The chemical problem at this site on the DUF2147 domain-containing protein from Sphingomonadales was how to grip a surface of mixed character. Aspartates, serines and exposed backbone lay among small nonpolar patches of alanine, proline, isoleucine and methionine. A binder had to cover those patches while supplying partners for any polar groups it shielded from water.

Target sequence: MRHRRAIYAFAALAMVNGIAADARSSADQRQIAQLDLSGSWQQADGDVLHFTQDGTSLTSRYRERSANNDADDIDFTATIHGNLVYGAHRAPFSRAMQKKCALQIWVGMGLTLNEGGTELRGFRGDRIVDPESCNVTDSAPVAVVYTRIADSATAQ

Starting design, a helical minibinder of 92 residues: MKLSEKQREEVRRILTNAALQAILNIVDGDPDAKEAFKRRIKSLASYYGTTEEAIKEMAKDVLLNGEKLRKKVKAFGVTDEEINAAIKKILS

A model of the two together, with the target as the first chain:
Amino acid sequence: MRHRRAIYAFAALAMVNGIAADARSSADQRQIAQLDLSGSWQQADGDVLHFTQDGTSLTSRYRERSANNDADDIDFTATIHGNLVYGAHRAPFSRAMQKKCALQIWVGMGLTLNEGGTELRGFRGDRIVDPESCNVTDSAPVAVVYTRIADSATAQ
Amino acid sequence: MKLSEKQREEVRRILTNAALQAILNIVDGDPDAKEAFKRRIKSLASYYGTTEEAIKEMAKDVLLNGEKLRKKVKAFGVTDEEINAAIKKILS
């Protein structure tokens, strides 16, 4: 539930109504902020990530080498605000393309955490790189889903 | 309801890039490249408000008839035989 109405209420309402609205909003935010997102997560594409949370900062790194990344490469860096996780995501490219054009491209990302703290869902930007010129142009956004997994699952 | 001419050009450009990445990843031995390409088709259909079938048809045309795609892949030293095998995997 968005908290826009609590802001509207605080100046004009009797203390009882404003206090009740503030209390619910604060409890929801404390619950989400108390969820530690650190640990193992899996993208819809099968890649496994290690999330590290430090306060409102969240970093995702690849657990293992994949077609587009080495182990420990940053997947994204983000800020946690309530149930929102937003920041910069690395635009993935094949190794051949990365080598040919020396690519390091970051795109915007916005995700929403589900109530249970087990799924992040949203979108990232995307880019097209011409392999001949290495010029970068816009692409359509990409849907992104991360699901929390147990650390023992990552041993697979 | 249907893609405009401008949207068709945009989608073909994006599909050419997605196909290039899929072929390069298949040649590099990535087992997930086919599924990643299929996910891109679904996301494009949703983003442009059209059917998956319409996007699949354009993707098939890019893969089978795309002269620009084939030239771009060959610039990485990939042979026609490897390209044909990768396309067969994507379409299988």

All structures and binding outcomes here were computed, and none came from an assay. Each mutant was compared with the template, meaning the best design up to that point.

## Gln21Trp

For Gln21Trp, the prediction was much weaker binding than the template's. Gln21, on the binder's first helix, had hydrogen-bonded to the side chain and backbone of target Ser94. Tryptophan is far bulkier and lacks the amide oxygen, so it probably could not reproduce that arrangement. The mutant could not be placed reliably on the target, and glutamine stayed.

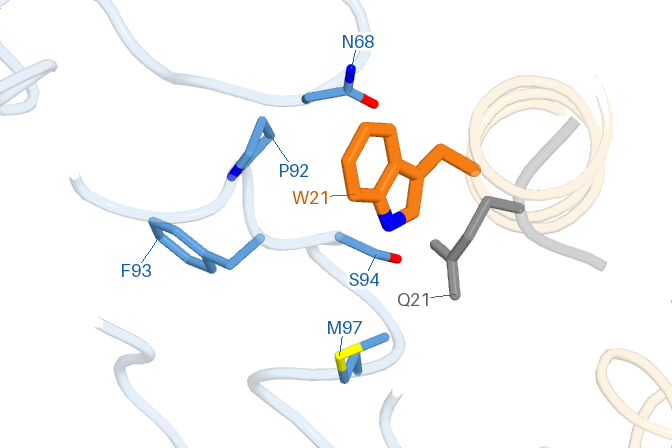
Gln21Trp near target Phe93, Ser94 and Met97, with the old side chain gray, the new one orange and target residues blue. The close-ups each come from a single predicted structure, whose polar contacts are dashed; a bond that most other predictions lack is treated as absent in the text.

## Leu24Tyr

Binding after Leu24Tyr was predicted to fall sharply. Binder Leu24, a helical turn beyond Gln21, had rested against target Ser94, whereas the tyrosine mutant gave no convincing complex. A longer, rigid ring may have been too much for a space that suited leucine, which was retained.

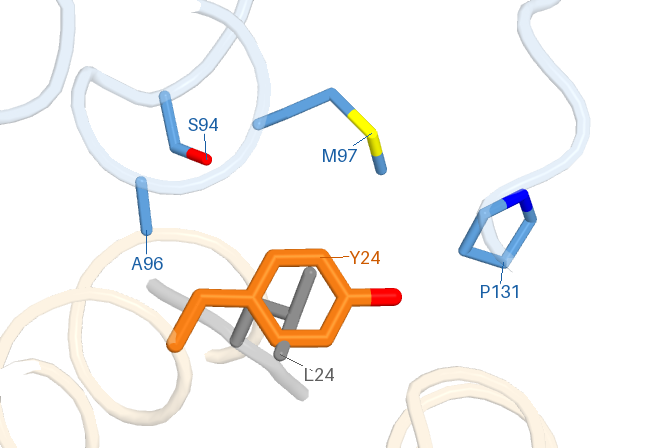
Leu24Tyr beside target Ser94, Ala96, Met97 and Pro131.

## Phe76Tyr

What Phe76Tyr did, basically, was cut predicted binding severely. Phe76, on the binder's fourth helix, had nestled among target Ala96, Met97, Lys100 and Pro131. Tyrosine adds only a hydroxyl, but burying one among largely nonpolar groups is costly, which could explain why no dependable binding mode emerged. The template kept phenylalanine.

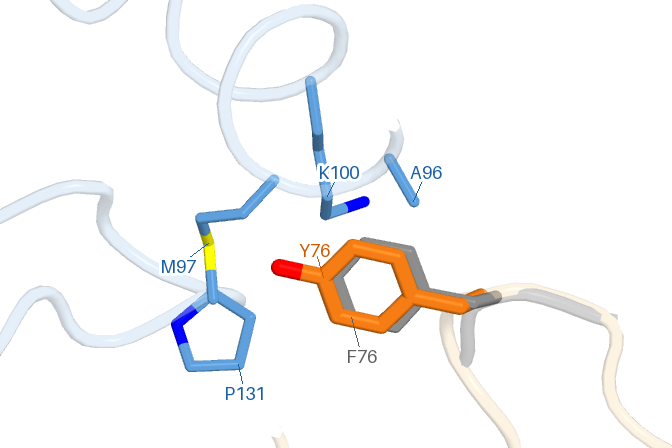
Phe76Tyr overlaid on the template's pose, with target Ala96, Met97, Lys100 and Pro131.

## Gln21Asn

The computed verdict on Gln21Asn was a large loss of binding. Asparagine preserved the amide that the binder had offered target Ser94, but on a side chain one methylene shorter, and the mutant's placement became uncertain. Taken with the tryptophan result, this suggested that reach mattered as well as chemistry. Gln21 remained.

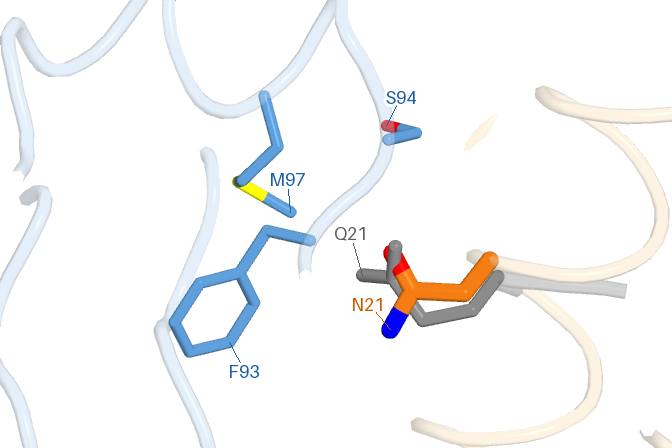
Gln21Asn beside target Phe93, Ser94 and Met97.

## Tyr47Ile

Modelled binding after Tyr47Ile was greatly reduced. On the binder's second helix, Tyr47 had lain against target Ala140 and Pro141. Aromatic faces pair well with proline rings, and a short, branched isoleucine presumably could not cover this loop in the same way. No trustworthy complex resulted, and the substitution was dropped.

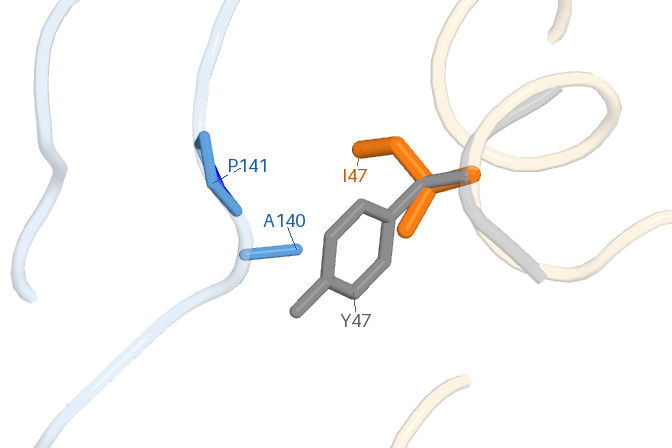
Tyr47Ile superimposed on the template's pose, next to target Ala140 and Pro141.

## Ile14Pro

Ile14Pro, in essence, weakened predicted binding drastically. Binder Ile14 had touched target Ala140 from within the first helix. Proline lacks the backbone NH that a helix needs, so it may also have disturbed neighbouring Arg13, which hydrogen-bonded to target Thr137 and the backbone of Asp138. The mutant had no well-defined position on the target and was set aside.

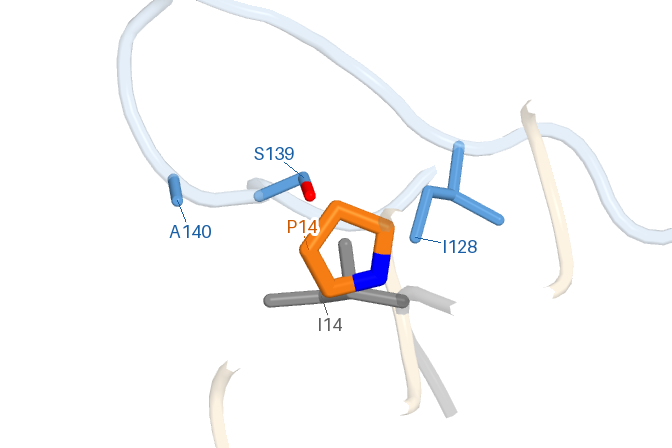
Ile14Pro near target Ile128, Ser139 and Ala140.

## Asn17Phe with Arg40Lys

For Asn17Phe with Arg40Lys, the prediction was weaker binding than the template's. Asn17, on the binder's first helix, had leaned on target Ile128. Arg40, on the second, had formed a salt bridge with target Asp126 and hydrogen bonds to Ser139 and the backbone of Ala140 and Pro141.

The mutant sat differently. Its Phe17 only grazed target Asn68 and Pro92, while Lys40 paired with target Asp45 and Asp47 and hydrogen-bonded to the Asp45 backbone. These contacts apparently did not repay the loss of the old ones, though neither substitution could be blamed alone. Neither was kept.

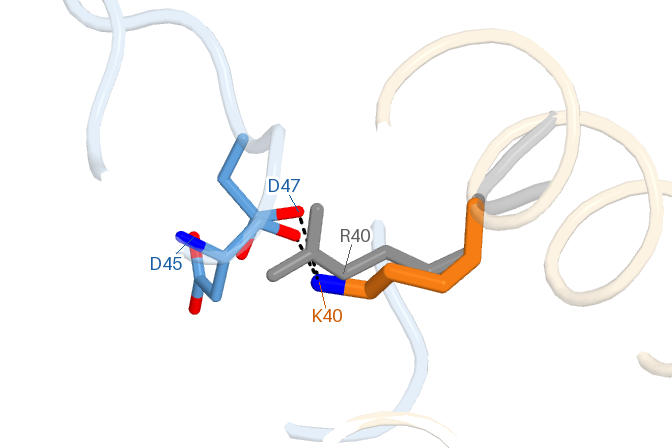
Arg40Lys near target Asp45 and Asp47, with the old binder laid onto the new pose.

## Ile14Leu with Arg39Ala

Binding after Ile14Leu and Arg39Ala was expected to be far weaker. Leucine reshaped the binder's contact with target Ala140, while alanine removed a second-helix side chain that had touched target Ala44 and hydrogen-bonded to its backbone. Either change might have contributed, and there was no credible complex to inspect. The template stood.

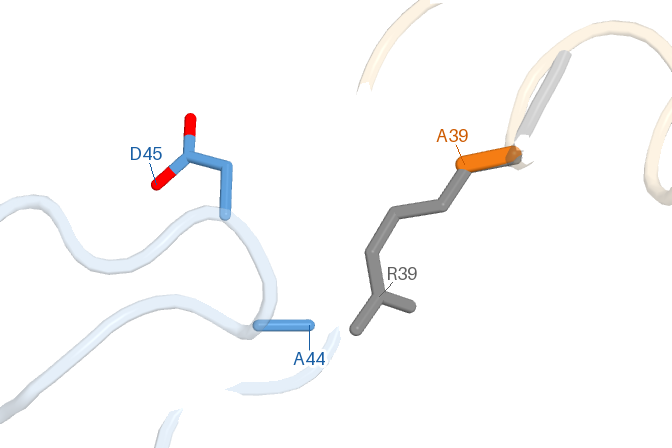
Arg39Ala overlaid on the template's pose, beside target Ala44 and Asp45.

## Tyr47Met

What Tyr47Met did was lower predicted binding steeply. Methionine is longer and more flexible than isoleucine, yet it too left the binder without a reliable placement. The likeliest reading was that target Ala140 and Pro141 suited a broad, flat ring, and that hydrophobicity alone was insufficient. Tyrosine stayed.

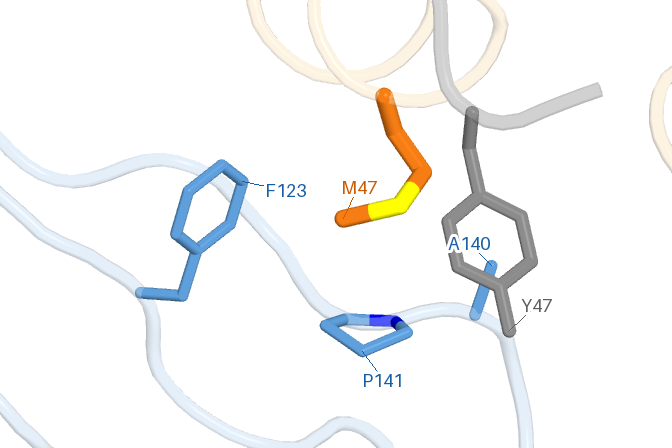
Tyr47Met with target Phe123, Ala140 and Pro141.

## Asp28Glu

The computed verdict on Asp28Glu was improved binding. Asp28, at the end of the binder's first helix, had only brushed target Ala67 and Arg95, and Glu28 made just a glancing contact with Arg95. These contacts did not explain the gain, although glutamate's longer reach and greater helix propensity might have helped. This mutant became the template.

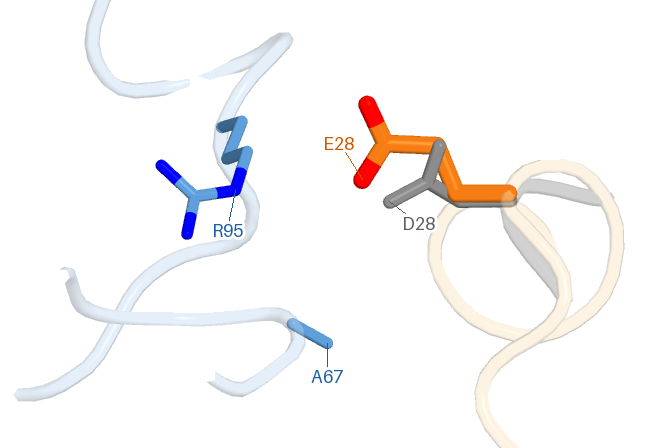
Asp28Glu near target Ala67 and Arg95.

## Arg40Lys

Predicted binding after Arg40Lys alone was much reduced. Binder Lys40 kept the salt bridge to target Asp126 and the hydrogen bond to Ser139. It lost arginine's bonds to the backbone of target Ala140 and Pro141, along with a contact this template made with Val142. Elsewhere, binder Arg39 gained a hydrogen bond to the target backbone at Ala143, while binder Arg13 lost its own at Asp138.

Charge alone thus seemed inadequate, probably because arginine's guanidinium spreads its donors more widely than lysine's amine can. Arg40 was retained.

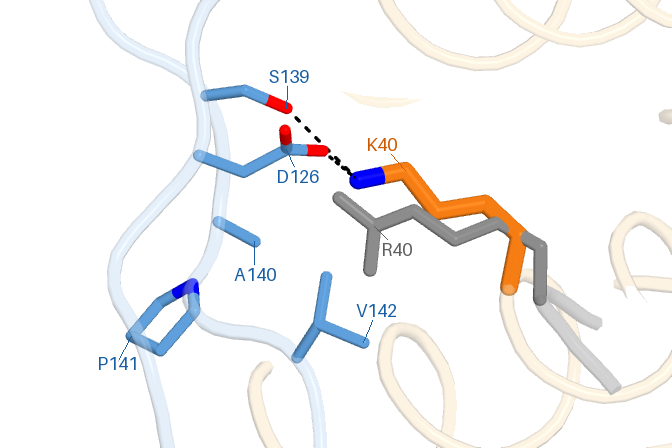
Arg40Lys among target Asp126, Ser139, Ala140, Pro141 and Val142.

## Lys72Gln

What Lys72Gln did, basically, was boost predicted binding. Lys72, on the binder's fourth helix, had formed a salt bridge with target Asp130 and lain against Pro131. Glutamine kept only the proline contact, so the contacts offered no clear reason for the improvement. Exposed salt bridges often contribute little, and this one may have been dispensable. Gln72 joined Glu28 in the template.

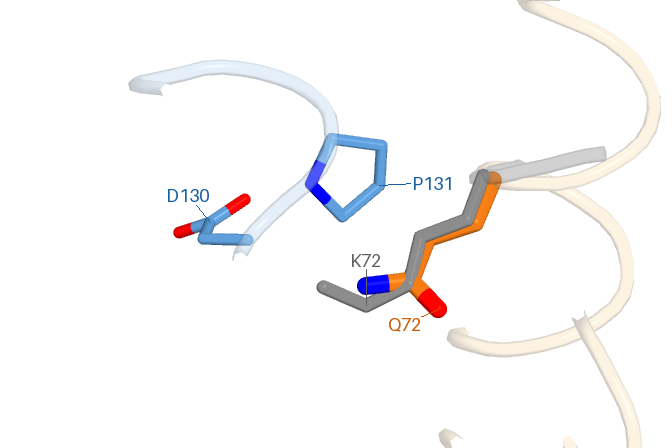
Lys72Gln beside target Asp130 and Pro131.

## Tyr47Ile on the updated template

For Tyr47Ile in this background, the prediction was again far weaker binding. Without the binder's ring over target Ala140 and Pro141, no convincing complex was obtained. Glu28 and Gln72 apparently could not compensate, and the template kept Tyr47.

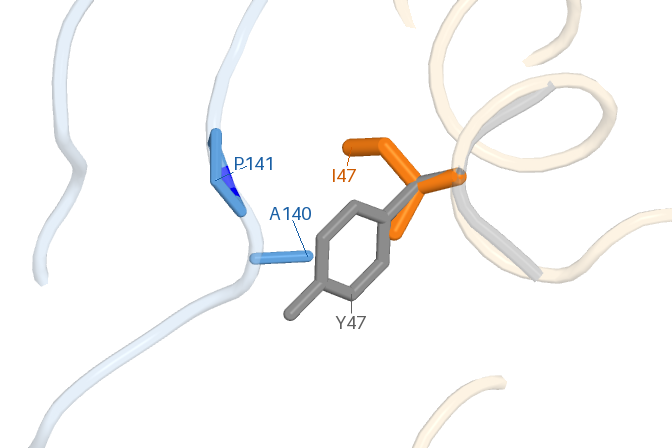
Tyr47Ile laid onto the template's pose, with target Ala140 and Pro141.

## Arg39Asn with Ala75Ile

Binding after Arg39Asn and Ala75Ile was predicted to improve. In this template binder Arg39 had simply rested on target Ala44, and Asn39 scarcely reached Ala44 and Asp45. On the binder's fourth helix, Ala75 had made no consistent contact, whereas Ile75 fitted against target Lys100, Pro131 and Glu132. Binder Leu20 also picked up a contact with target Met97.

Extending the nonpolar patch beside binder Phe76 was a plausible explanation, but neither substitution was tested alone, so the credit belonged to the pair. Both were carried forward.

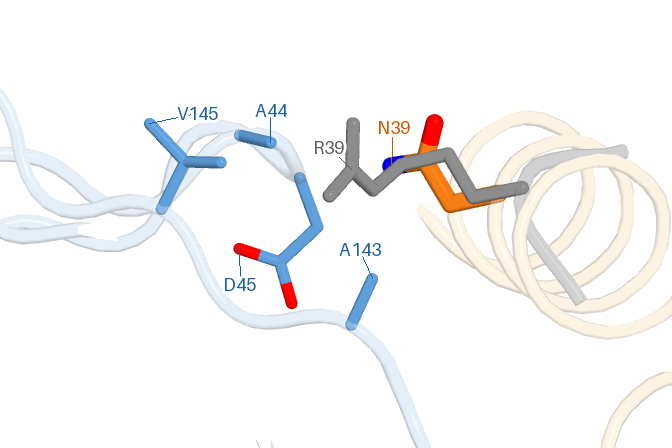
Arg39Asn near target Ala44, Asp45, Ala143 and Val145.

## Gln21Trp on the updated template

Gln21Trp once more reduced modelled binding heavily. Binder Gln21 had still been hydrogen-bonded to target Ser94, and with tryptophan the complex again became ill-defined. The added packing around the fourth helix seemed no replacement for that polar fit, and glutamine stayed.

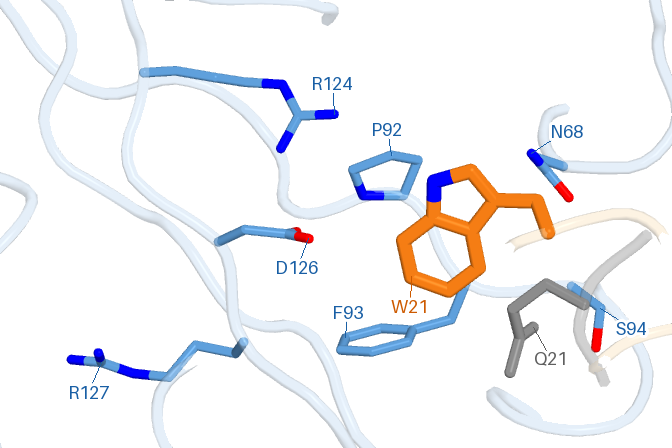
Gln21Trp with target residues including Asn68, Phe93, Ser94 and Asp126.

## Asn17Ile

The computed verdict on Asn17Ile was much weaker binding. Binder Asn17 had sat against target Ile128, seemingly a natural partner for isoleucine, yet the mutant could not be positioned with any certainty. The old contact did not explain this, though branching close to the helix backbone may have crowded the interface. The substitution was not kept.

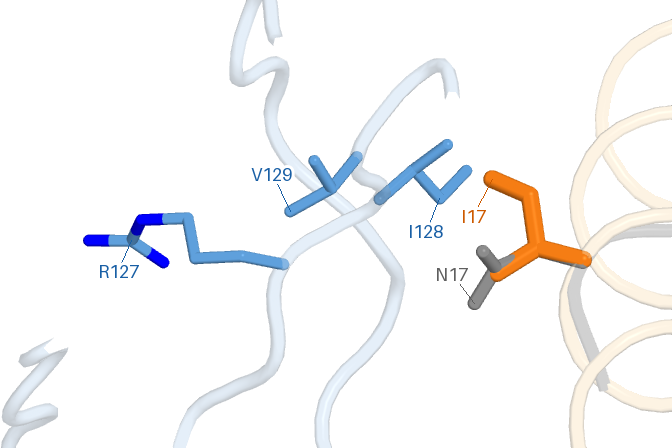
Asn17Ile superimposed on the template's pose, near target Arg127, Ile128 and Val129.

## What the target wanted

The best design carried Asp28Glu, Arg39Asn, Lys72Gln and Ala75Ile. It ranked far above the start in predicted binding, with a confidently modelled interface.

Final sequence: MKLSEKQREEVRRILTNAALQAILNIVEGDPDAKEAFKNRIKSLASYYGTTEEAIKEMAKDVLLNGEKLRKQVKIFGVTDEEINAAIKKILS

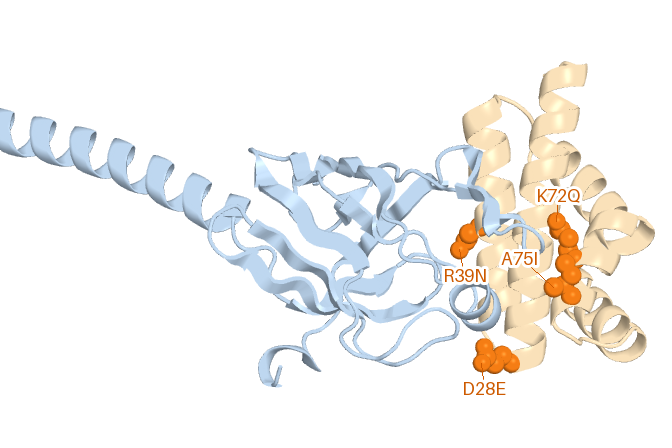
The whole final complex, with the target pale blue, the binder pale orange and side chains that differ from the start as orange spheres.

The predictions favored precisely fitted polar groups against the target's loops: glutamine at binder position 21 for target Ser94, and arginine at 40 for target Asp126 and the stretch from Ser139 to Pro141. They also favored aromatic rings over the prolines, with binder Tyr47 on target Ala140 and Pro141, and binder Phe76 between target Pro131 and the helix bearing Met97. Along the binder's first helix, Arg13, Ile14, Asn17, Leu20 and Leu24 supported these contacts. Glutamate was preferred at 28 and glutamine at 72, as was isoleucine at 75 together with asparagine at 39.

The predictions argued against proline at binder position 14, isoleucine at 17, tryptophan at 21, tyrosine at 24 and the nonaromatic replacements tried at 47. They also disfavored seemingly conservative changes at the anchors: a shorter amide at 21, lysine at 40 or an added hydroxyl at 76.